Engineer: The target is a response regulator receiver domain-containing protein from Mucilaginibacter.

Target sequence: MPTTILFIEDNTDIRENTTELLELEGYQVITADNGTDGISMAKLHHPNLIISDVVMRGMDGFEVFELLLLDHNTRDIPFIFTSAMSERSHMEKALSIGYCNYLVKPYDDKDLFLIIEKVLGFPR

Starting nanobody, numbered sequentially along the chain: QVQLQESGGGLVQAGGSLRLSCVASGRSINFLLMVWFRQAPGKERKFVAAIVRKYTKYAESVKGRFTISRDNAKNTVHLQMNSLKPEDTAVYYCHSFDIATRGNYWGKGTQVTVSS

Predicted complex (target, then binder):
Amino acid sequence: MPTTILFIEDNTDIRENTTELLELEGYQVITADNGTDGISMAKLHHPNLIISDVVMRGMDGFEVFELLLLDHNTRDIPFIFTSAMSERSHMEKALSIGYCNYLVKPYDDKDLFLIIEKVLGFPR
Amino acid sequence: QVQLQESGGGLVQAGGSLRLSCVASGRSINFLLMVWFRQAPGKERKFVAAIVRKYTKYAESVKGRFTISRDNAKNTVHLQMNSLKPEDTAVYYCHSFDIATRGNYWGKGTQVTVSS
Repeated sequence: MPTTILFIEDNTDIRENTTELLELEGYQVITADNGTDGISMAKLHHPNLIISDVVMRGMDGFEVFELLLLDHNTRDIPFIFTSAMSERSHMEKALSIGYCNYLVKPYDDKDLFLIIEKVLGFPR
Repeated sequence: QVQLQESGGGLVQAGGSLRLSCVASGRSINFLLMVWFRQAPGKERKFVAAIVRKYTKYAESVKGRFTISRDNAKNTVHLQMNSLKPEDTAVYYCHSFDIATRGNYWGKGTQVTVSS
């Protein structure tokens, strides 16, 4: 079974382009364009990895992460945040709660694949 | 390395209140998902409430009656139990999940008995 990634991204062009890149690399991709739908997709599909923007309209990526922690069935799914470099306060928030997987925009395909491989190297 | 100590259990009349506490040591609760479970005699352990930072979750059977909260200065999580019913009688267990290390830790439990 291919590795399944849930990709949460509200910008349509970024969502579609990144999905294509991940599929070409051999991943199965499930998408959501907002945090609420992202949580529903995580509970329904139990992906091997979640990648989410931090800054989104409505529910932000930190809120998505924390709500998934509250559910035993989703708390163990690895999670990667994406955010613009200028969001220093988001970096400090991530560190204060022990988040270690953070990808700063802009990133190229190699940076994306490297962090995915790093995170999935320890799935269990 | 994370140790959990529950307190605050006891005997109370139906309609009464109790406040349970769970003191964590070895790790700041800022790094922990904290959960209360309960187990009635002869029954499976059941979820009661959870807290991570400001976000909370409750079992349907306790919504509106129980409140989970954190006291960061004392590294303690509380469960305020109001409008208690005989069916709330159980051993209440504190559980923590370490967000960074993925470790799971359990307390020894505290008995709550609600008399009619």

Analyst: All structures and binding effects here are computed predictions, and none is a measurement.

Engineer: What does L33I, in the binder's CDR1, do?

Analyst: It underperforms the starting design in silico. L33 rests against the target's R75, and with isoleucine the model cannot place the binder reliably. Isoleucine is just as greasy but branches closer to the backbone, so shape is the likely problem. The starting design stays the running best.

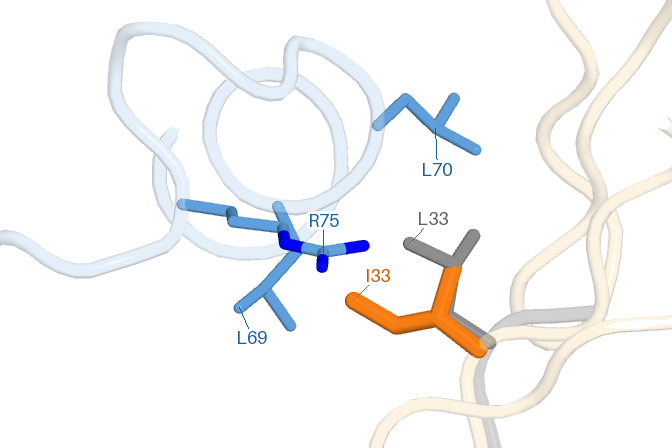
L33I beside the target's L69, L70 and R75, with the old side chain gray, the new one orange and target residues blue. The close-ups each come from a single predicted structure, whose polar contacts are dashed; some don't hold up in repeat predictions, and the text doesn't count them.

Engineer: What about N30P, also in CDR1?

Analyst: It is far more likely to bind, by the model, and becomes the running best. N30 only grazes the target's S96 and I97, and proline makes no lasting contact. The changes lie nearby: binder L32 gains the target's F65 and L69, and binder L33 gains L69. Binder F31 and R53 lose the target's I97, and R102 loses its salt bridge to the target's D76. Proline restricts the backbone, which may hold the loop with both leucines facing the hydrophobic patch.

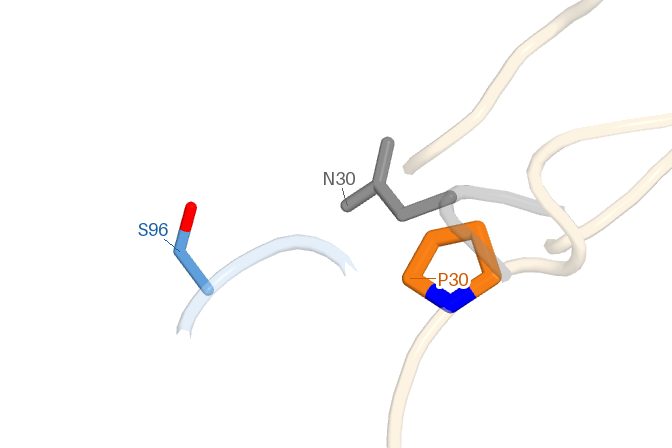
N30P with the target's S96.

Engineer: And A100S/G103E in CDR3?

Analyst: The pair outperforms the running best in silico and is carried forward. A100 merely brushes the target's G98, whereas serine's hydroxyl hydrogen-bonds to that residue's backbone. Position 103 has no consistent contact before or after. The new bond is a plausible reason, but neither edit is tested alone.

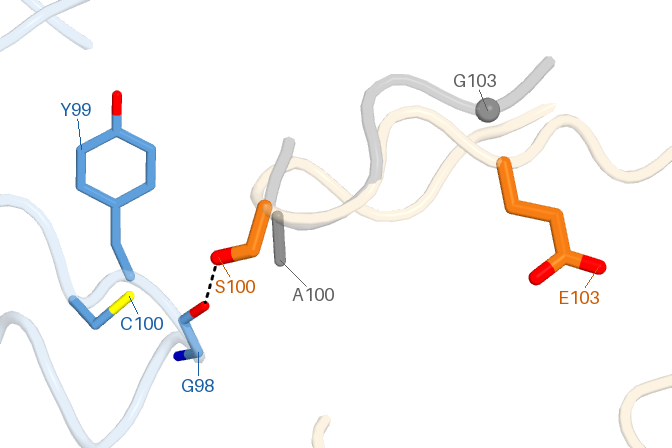
A100S/G103E with the target's G98, Y99 and C100.

Engineer: How does V52F fare in CDR2?

Analyst: By the model, it is much less likely to bind, so valine stays. V52 nestles against the target's E66, L69 and L70, and the phenylalanine design has no dependable docking arrangement. The ring is probably too large for a space that valine already fills.

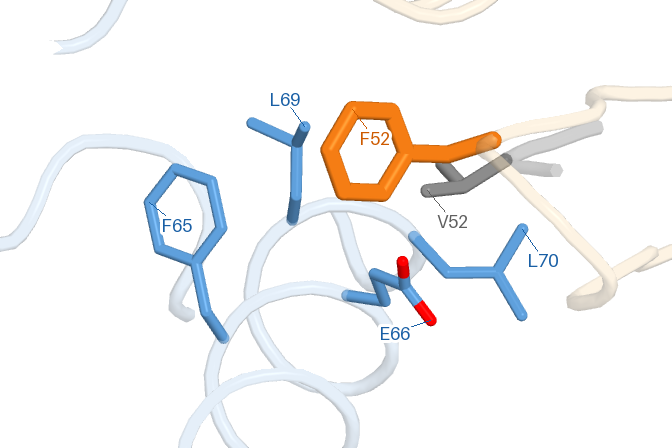
V52F laid onto the earlier design's pose, with the target's F65, E66, L69 and L70.

Engineer: What happens next door with R53K?

Analyst: It underperforms badly in silico and is dropped. Lysine keeps arginine's packing and salt bridge with the target's E66, but sits near the target's K93, another positive charge. The binder also moves: its I29 loses the target's I97, and its K57 loses L70 and a salt bridge to D71. Arginine's broader charged group may set a geometry that lysine cannot reproduce.

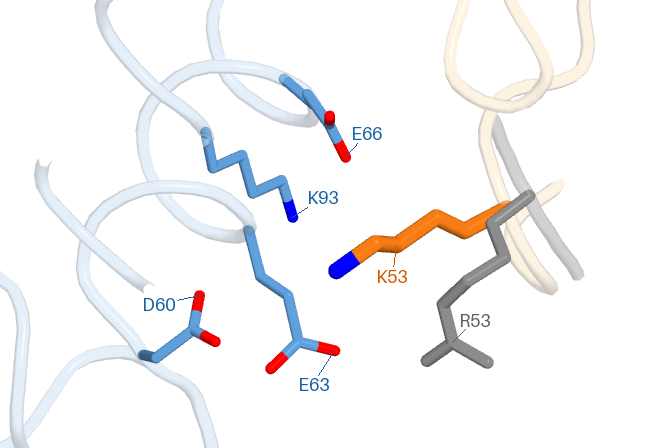
R53K, with the old binder laid onto the new pose, near the target's D60, E63, E66 and K93.

Engineer: And Y55V/T56R, further along CDR2?

Analyst: This design is far less likely to bind than the running best, by the model, and is set aside. Y55 hydrogen-bonds to the target's E63 and lies against E63, E66 and L67, while T56 only skims L70. After the edits, the binder's placement is uncertain. Valine lacks tyrosine's reach and hydroxyl, though the arginine could also contribute.

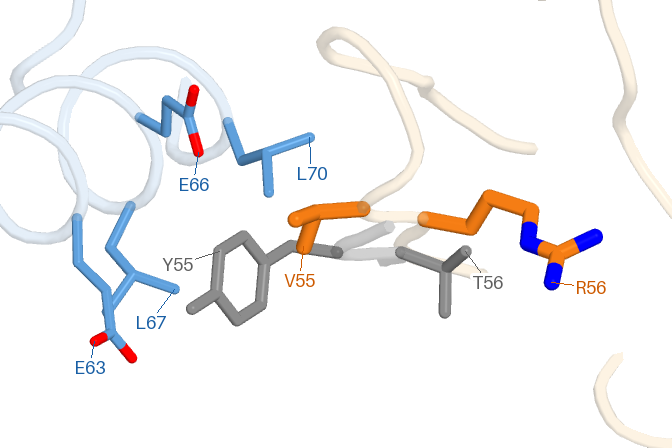
Y55V/T56R with the target's E63, E66, L67 and L70.

Engineer: What comes of F31K/Y55H, spanning CDR1 and CDR2?

Analyst: In silico it underperforms by a wide margin, and neither edit is kept. Position 31 makes no persistent contact with either side chain. H55 still touches the target's E63, E66 and L67, but its hydrogen bond goes to E66 instead of E63. The binder repositions, bringing its R53 near the target's K93. Binder I29, F97 and S100 lose their links to the target's I97, R75 and G98, respectively. The shorter ring may pull the binder out of register, but the two edits cannot be separated.

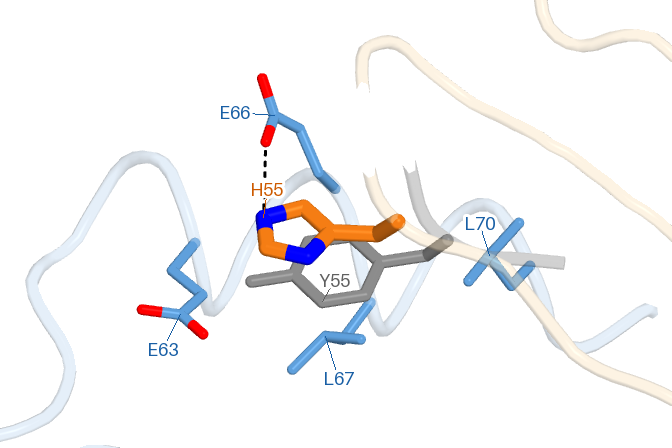
Y55H with the target's E63, E66, L67 and L70.

Engineer: What does I99L do in CDR3?

Analyst: It outperforms the running best in silico and takes its place. Binder I99 contacts the target's F65, L69 and Y99. Leucine keeps those and adds the target's I97, although binder R102 loses some packing against the target's D76. Branching farther from the backbone seems to let leucine cover this hydrophobic patch more fully.

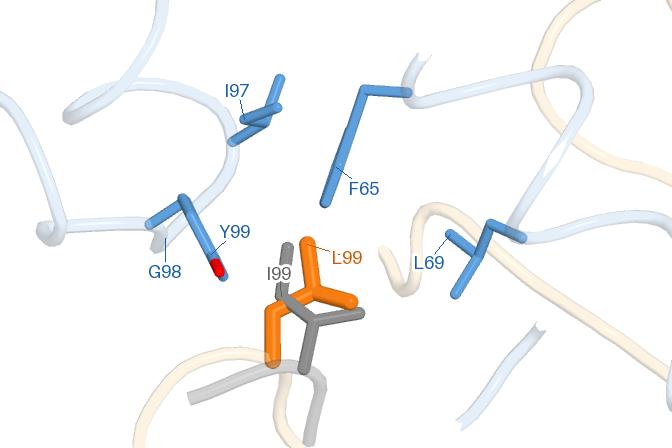
I99L with the target's F65, L69, I97, G98 and Y99.

Engineer: How about L32Q in CDR1?

Analyst: Binding becomes much less likely, by the model, so leucine remains. L32 sits against the target's F65, L69 and I97, and with glutamine no reliable complex emerges. A polar amide would probably give up water there without finding hydrogen-bond partners among those side chains.

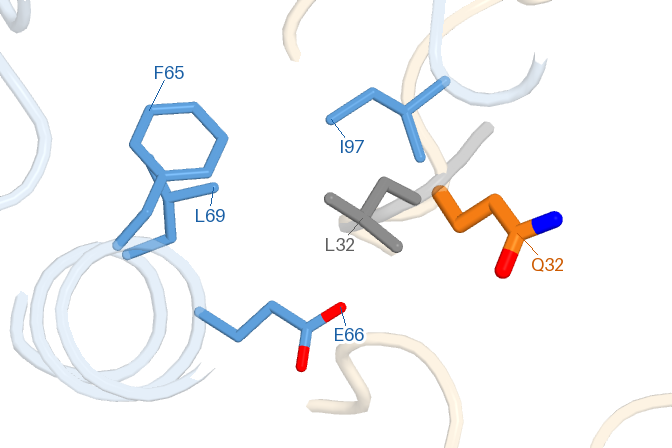
L32Q with the target's F65, E66, L69 and I97.

Engineer: And V35T/L99E, in CDR1 and CDR3?

Analyst: The pair heavily underperforms in silico and is discarded. Binder position 35 just grazes the target's R75 either way. E99 keeps the target's F65 and Y99 but loses L69 and I97. Binder F97 loses the target's R75, and binder R102 trades its R75 backbone bond and D76 salt bridge for a bond to the D76 backbone. A charge in the hydrophobic patch is the likelier cause, though it is not tested alone.

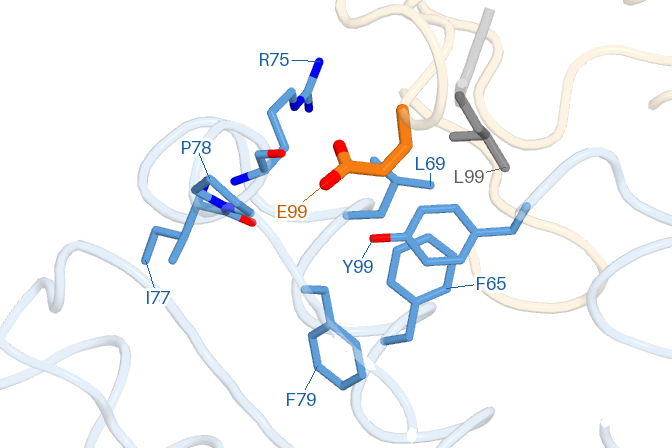
L99E with target residues including F65, L69, R75 and Y99.

Engineer: What does V35Y do by itself?

Analyst: The model makes it far less likely to bind, and the running best stands. Where valine hardly reaches the target's R75, tyrosine leans on it and hydrogen-bonds to the L69 backbone. Binder Y55 gains the target's L70, and binder H95 bonds to R75. However, binder L32 loses the target's F65 and L69, and binder I29 loses I97. The bulky ring may lever CDR1 off the hydrophobic patch, costing more than the new contacts supply.

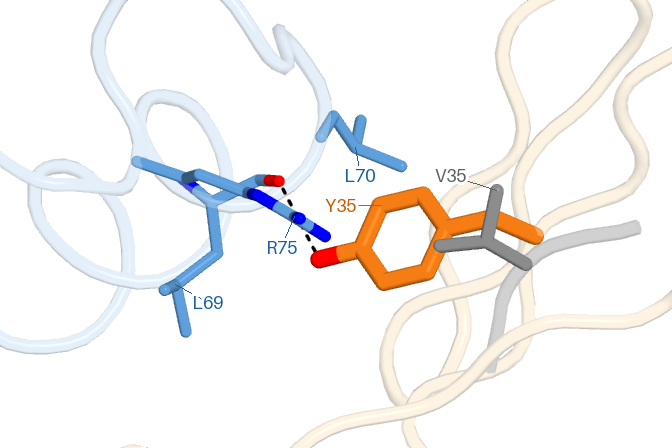
V35Y with the target's L69, L70 and R75.

Engineer: What about L33I again, now on the running best?

Analyst: It underperforms sharply in silico and is not kept. Isoleucine touches the target's L69 and R75 just as leucine does, but neighboring binder L32 loses the target's F65. Branching near the backbone may nudge the loop, although that small contact change hardly explains so large a drop.

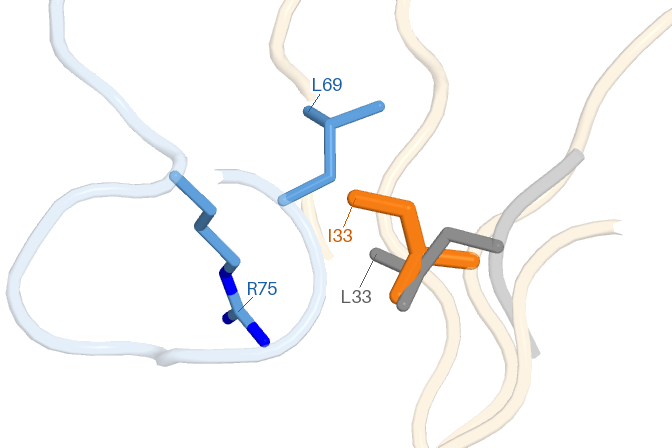
L33I with the target's L69 and R75.

Engineer: How does A50Y fare in CDR2?

Analyst: It is much less likely to bind, by the model, so alanine stays. A50 lies at the edge of contact with the target's L70 and R75, and with tyrosine the model finds no convincing placement. Light contact apparently does not mean there is room for a ring.

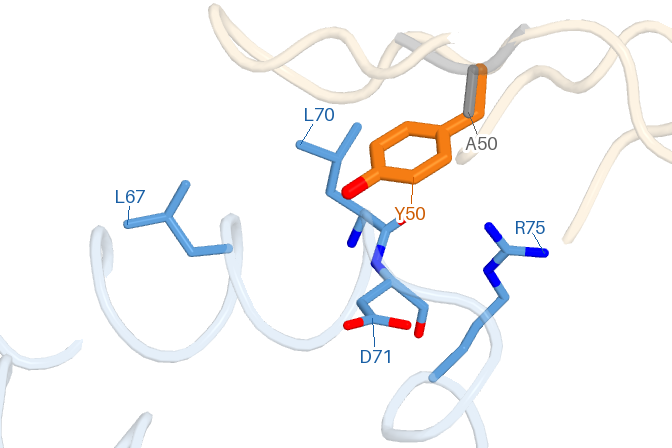
A50Y laid onto the earlier design's pose, with the target's L67, L70, D71 and R75.

Engineer: And Y55T as a single edit?

Analyst: In silico it greatly underperforms the running best, which keeps its tyrosine. Y55 bonds to the target's E63 and rests on E66 and L67, and the threonine design cannot be docked with confidence. Threonine has a hydroxyl but is much shorter. Together with the valine and histidine designs, this suggests the site needs a long aromatic side chain with a hydrogen-bond donor at its tip.

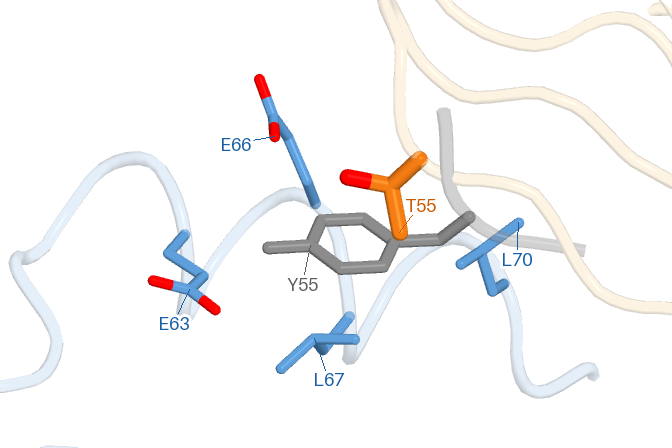
Y55T with the target's E63, E66, L67 and L70.

Engineer: What does L33V give?

Analyst: A design far less likely to bind, by the model, and it is dropped. L33 spans the target's L69 and R75, while valine leaves the binding arrangement unresolved. Valine is shorter and, like isoleucine, branches next to the backbone, so the position appears to need leucine's particular shape.

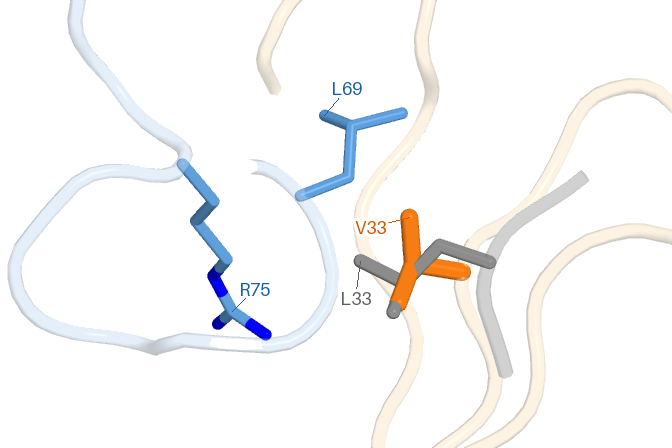
L33V with the target's L69 and R75.

Engineer: What about R102Q in CDR3?

Analyst: It underperforms severely in silico, so arginine is retained. R102 hydrogen-bonds to the backbone of the target's R75 and forms a salt bridge with D76. Glutamine, shorter and neutral, holds no stable contact. The binder settles differently, with its I29, L32 and F97 losing the target's I97, F65 and L69, respectively. Arginine probably anchors this edge of the interface.

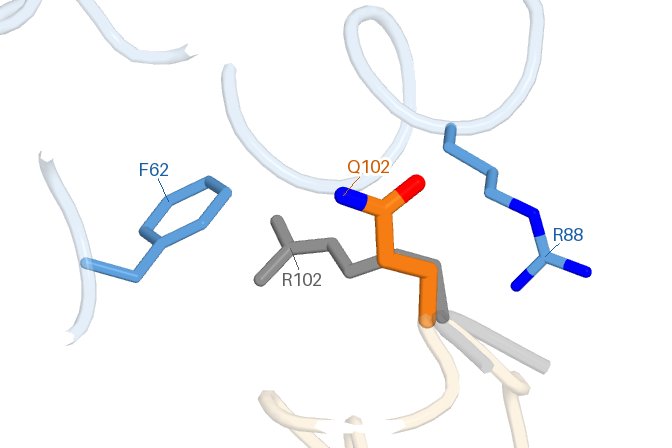
R102Q, with the old binder laid onto the new pose, near the target's F62 and R88.

Engineer: And I29V in CDR1?

Analyst: It is about as likely to bind as the running best, by the model, and is not adopted. I29 touches the target's I97 and G98, while valine keeps only I97. The G98 contact seems to contribute little.

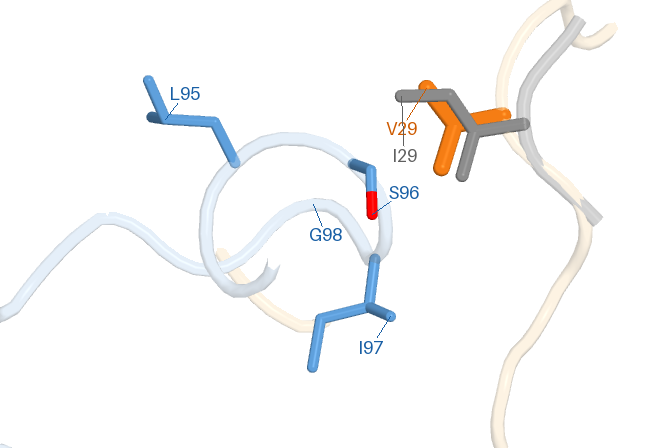
I29V with the target's L95, S96, I97 and G98.

Engineer: Which design is best overall?

Analyst: The one carrying N30P/I99L/A100S/G103E. It far outperforms the starting design in silico, and its predicted interface is confident.

Final sequence: QVQLQESGGGLVQAGGSLRLSCVASGRSIPFLLMVWFRQAPGKERKFVAAIVRKYTKYAESVKGRFTISRDNAKNTVHLQMNSLKPEDTAVYYCHSFDLSTRENYWGKGTQVTVSS

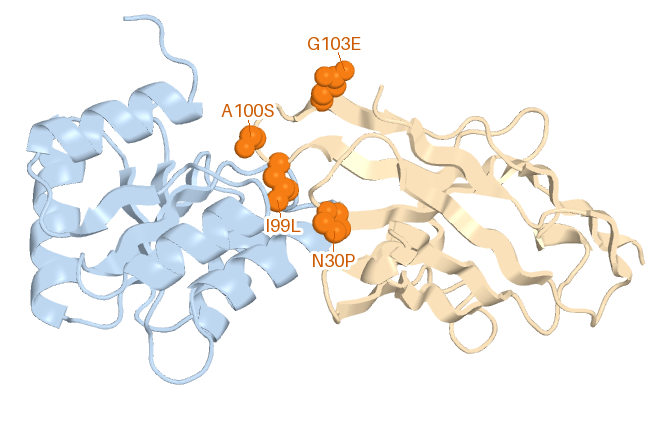
The whole final complex, with the target pale blue, the binder pale orange and side chains that differ from the start as orange spheres.

Engineer: What does this target want from a binder?

Analyst: The predictions favor well-fitted hydrophobic side chains over the target's F65, L69, I97 and Y99. That means leucines at binder positions 32, 33 and 99, with proline at 30 probably shaping CDR1. Binder V52 covers the target's L69 and L70, binder F97 meets L69 and R75, and position 29 accepts isoleucine or valine.

Around that core, they favor long polar side chains: binder R53 for the target's E66, Y55 for E63, and R102 for D76 and the R75 backbone. Binder K57 pairs with the target's D71 and S100 bonds to the G98 backbone, though neither is tested alone.

They disfavor polar or charged groups in the hydrophobic patch, large rings at binder positions 35, 50 and 52, branching next to the backbone at 33, and shorter replacements at 53, 55 and 102. New contacts do not appear to pay when they displace the leucines from that patch.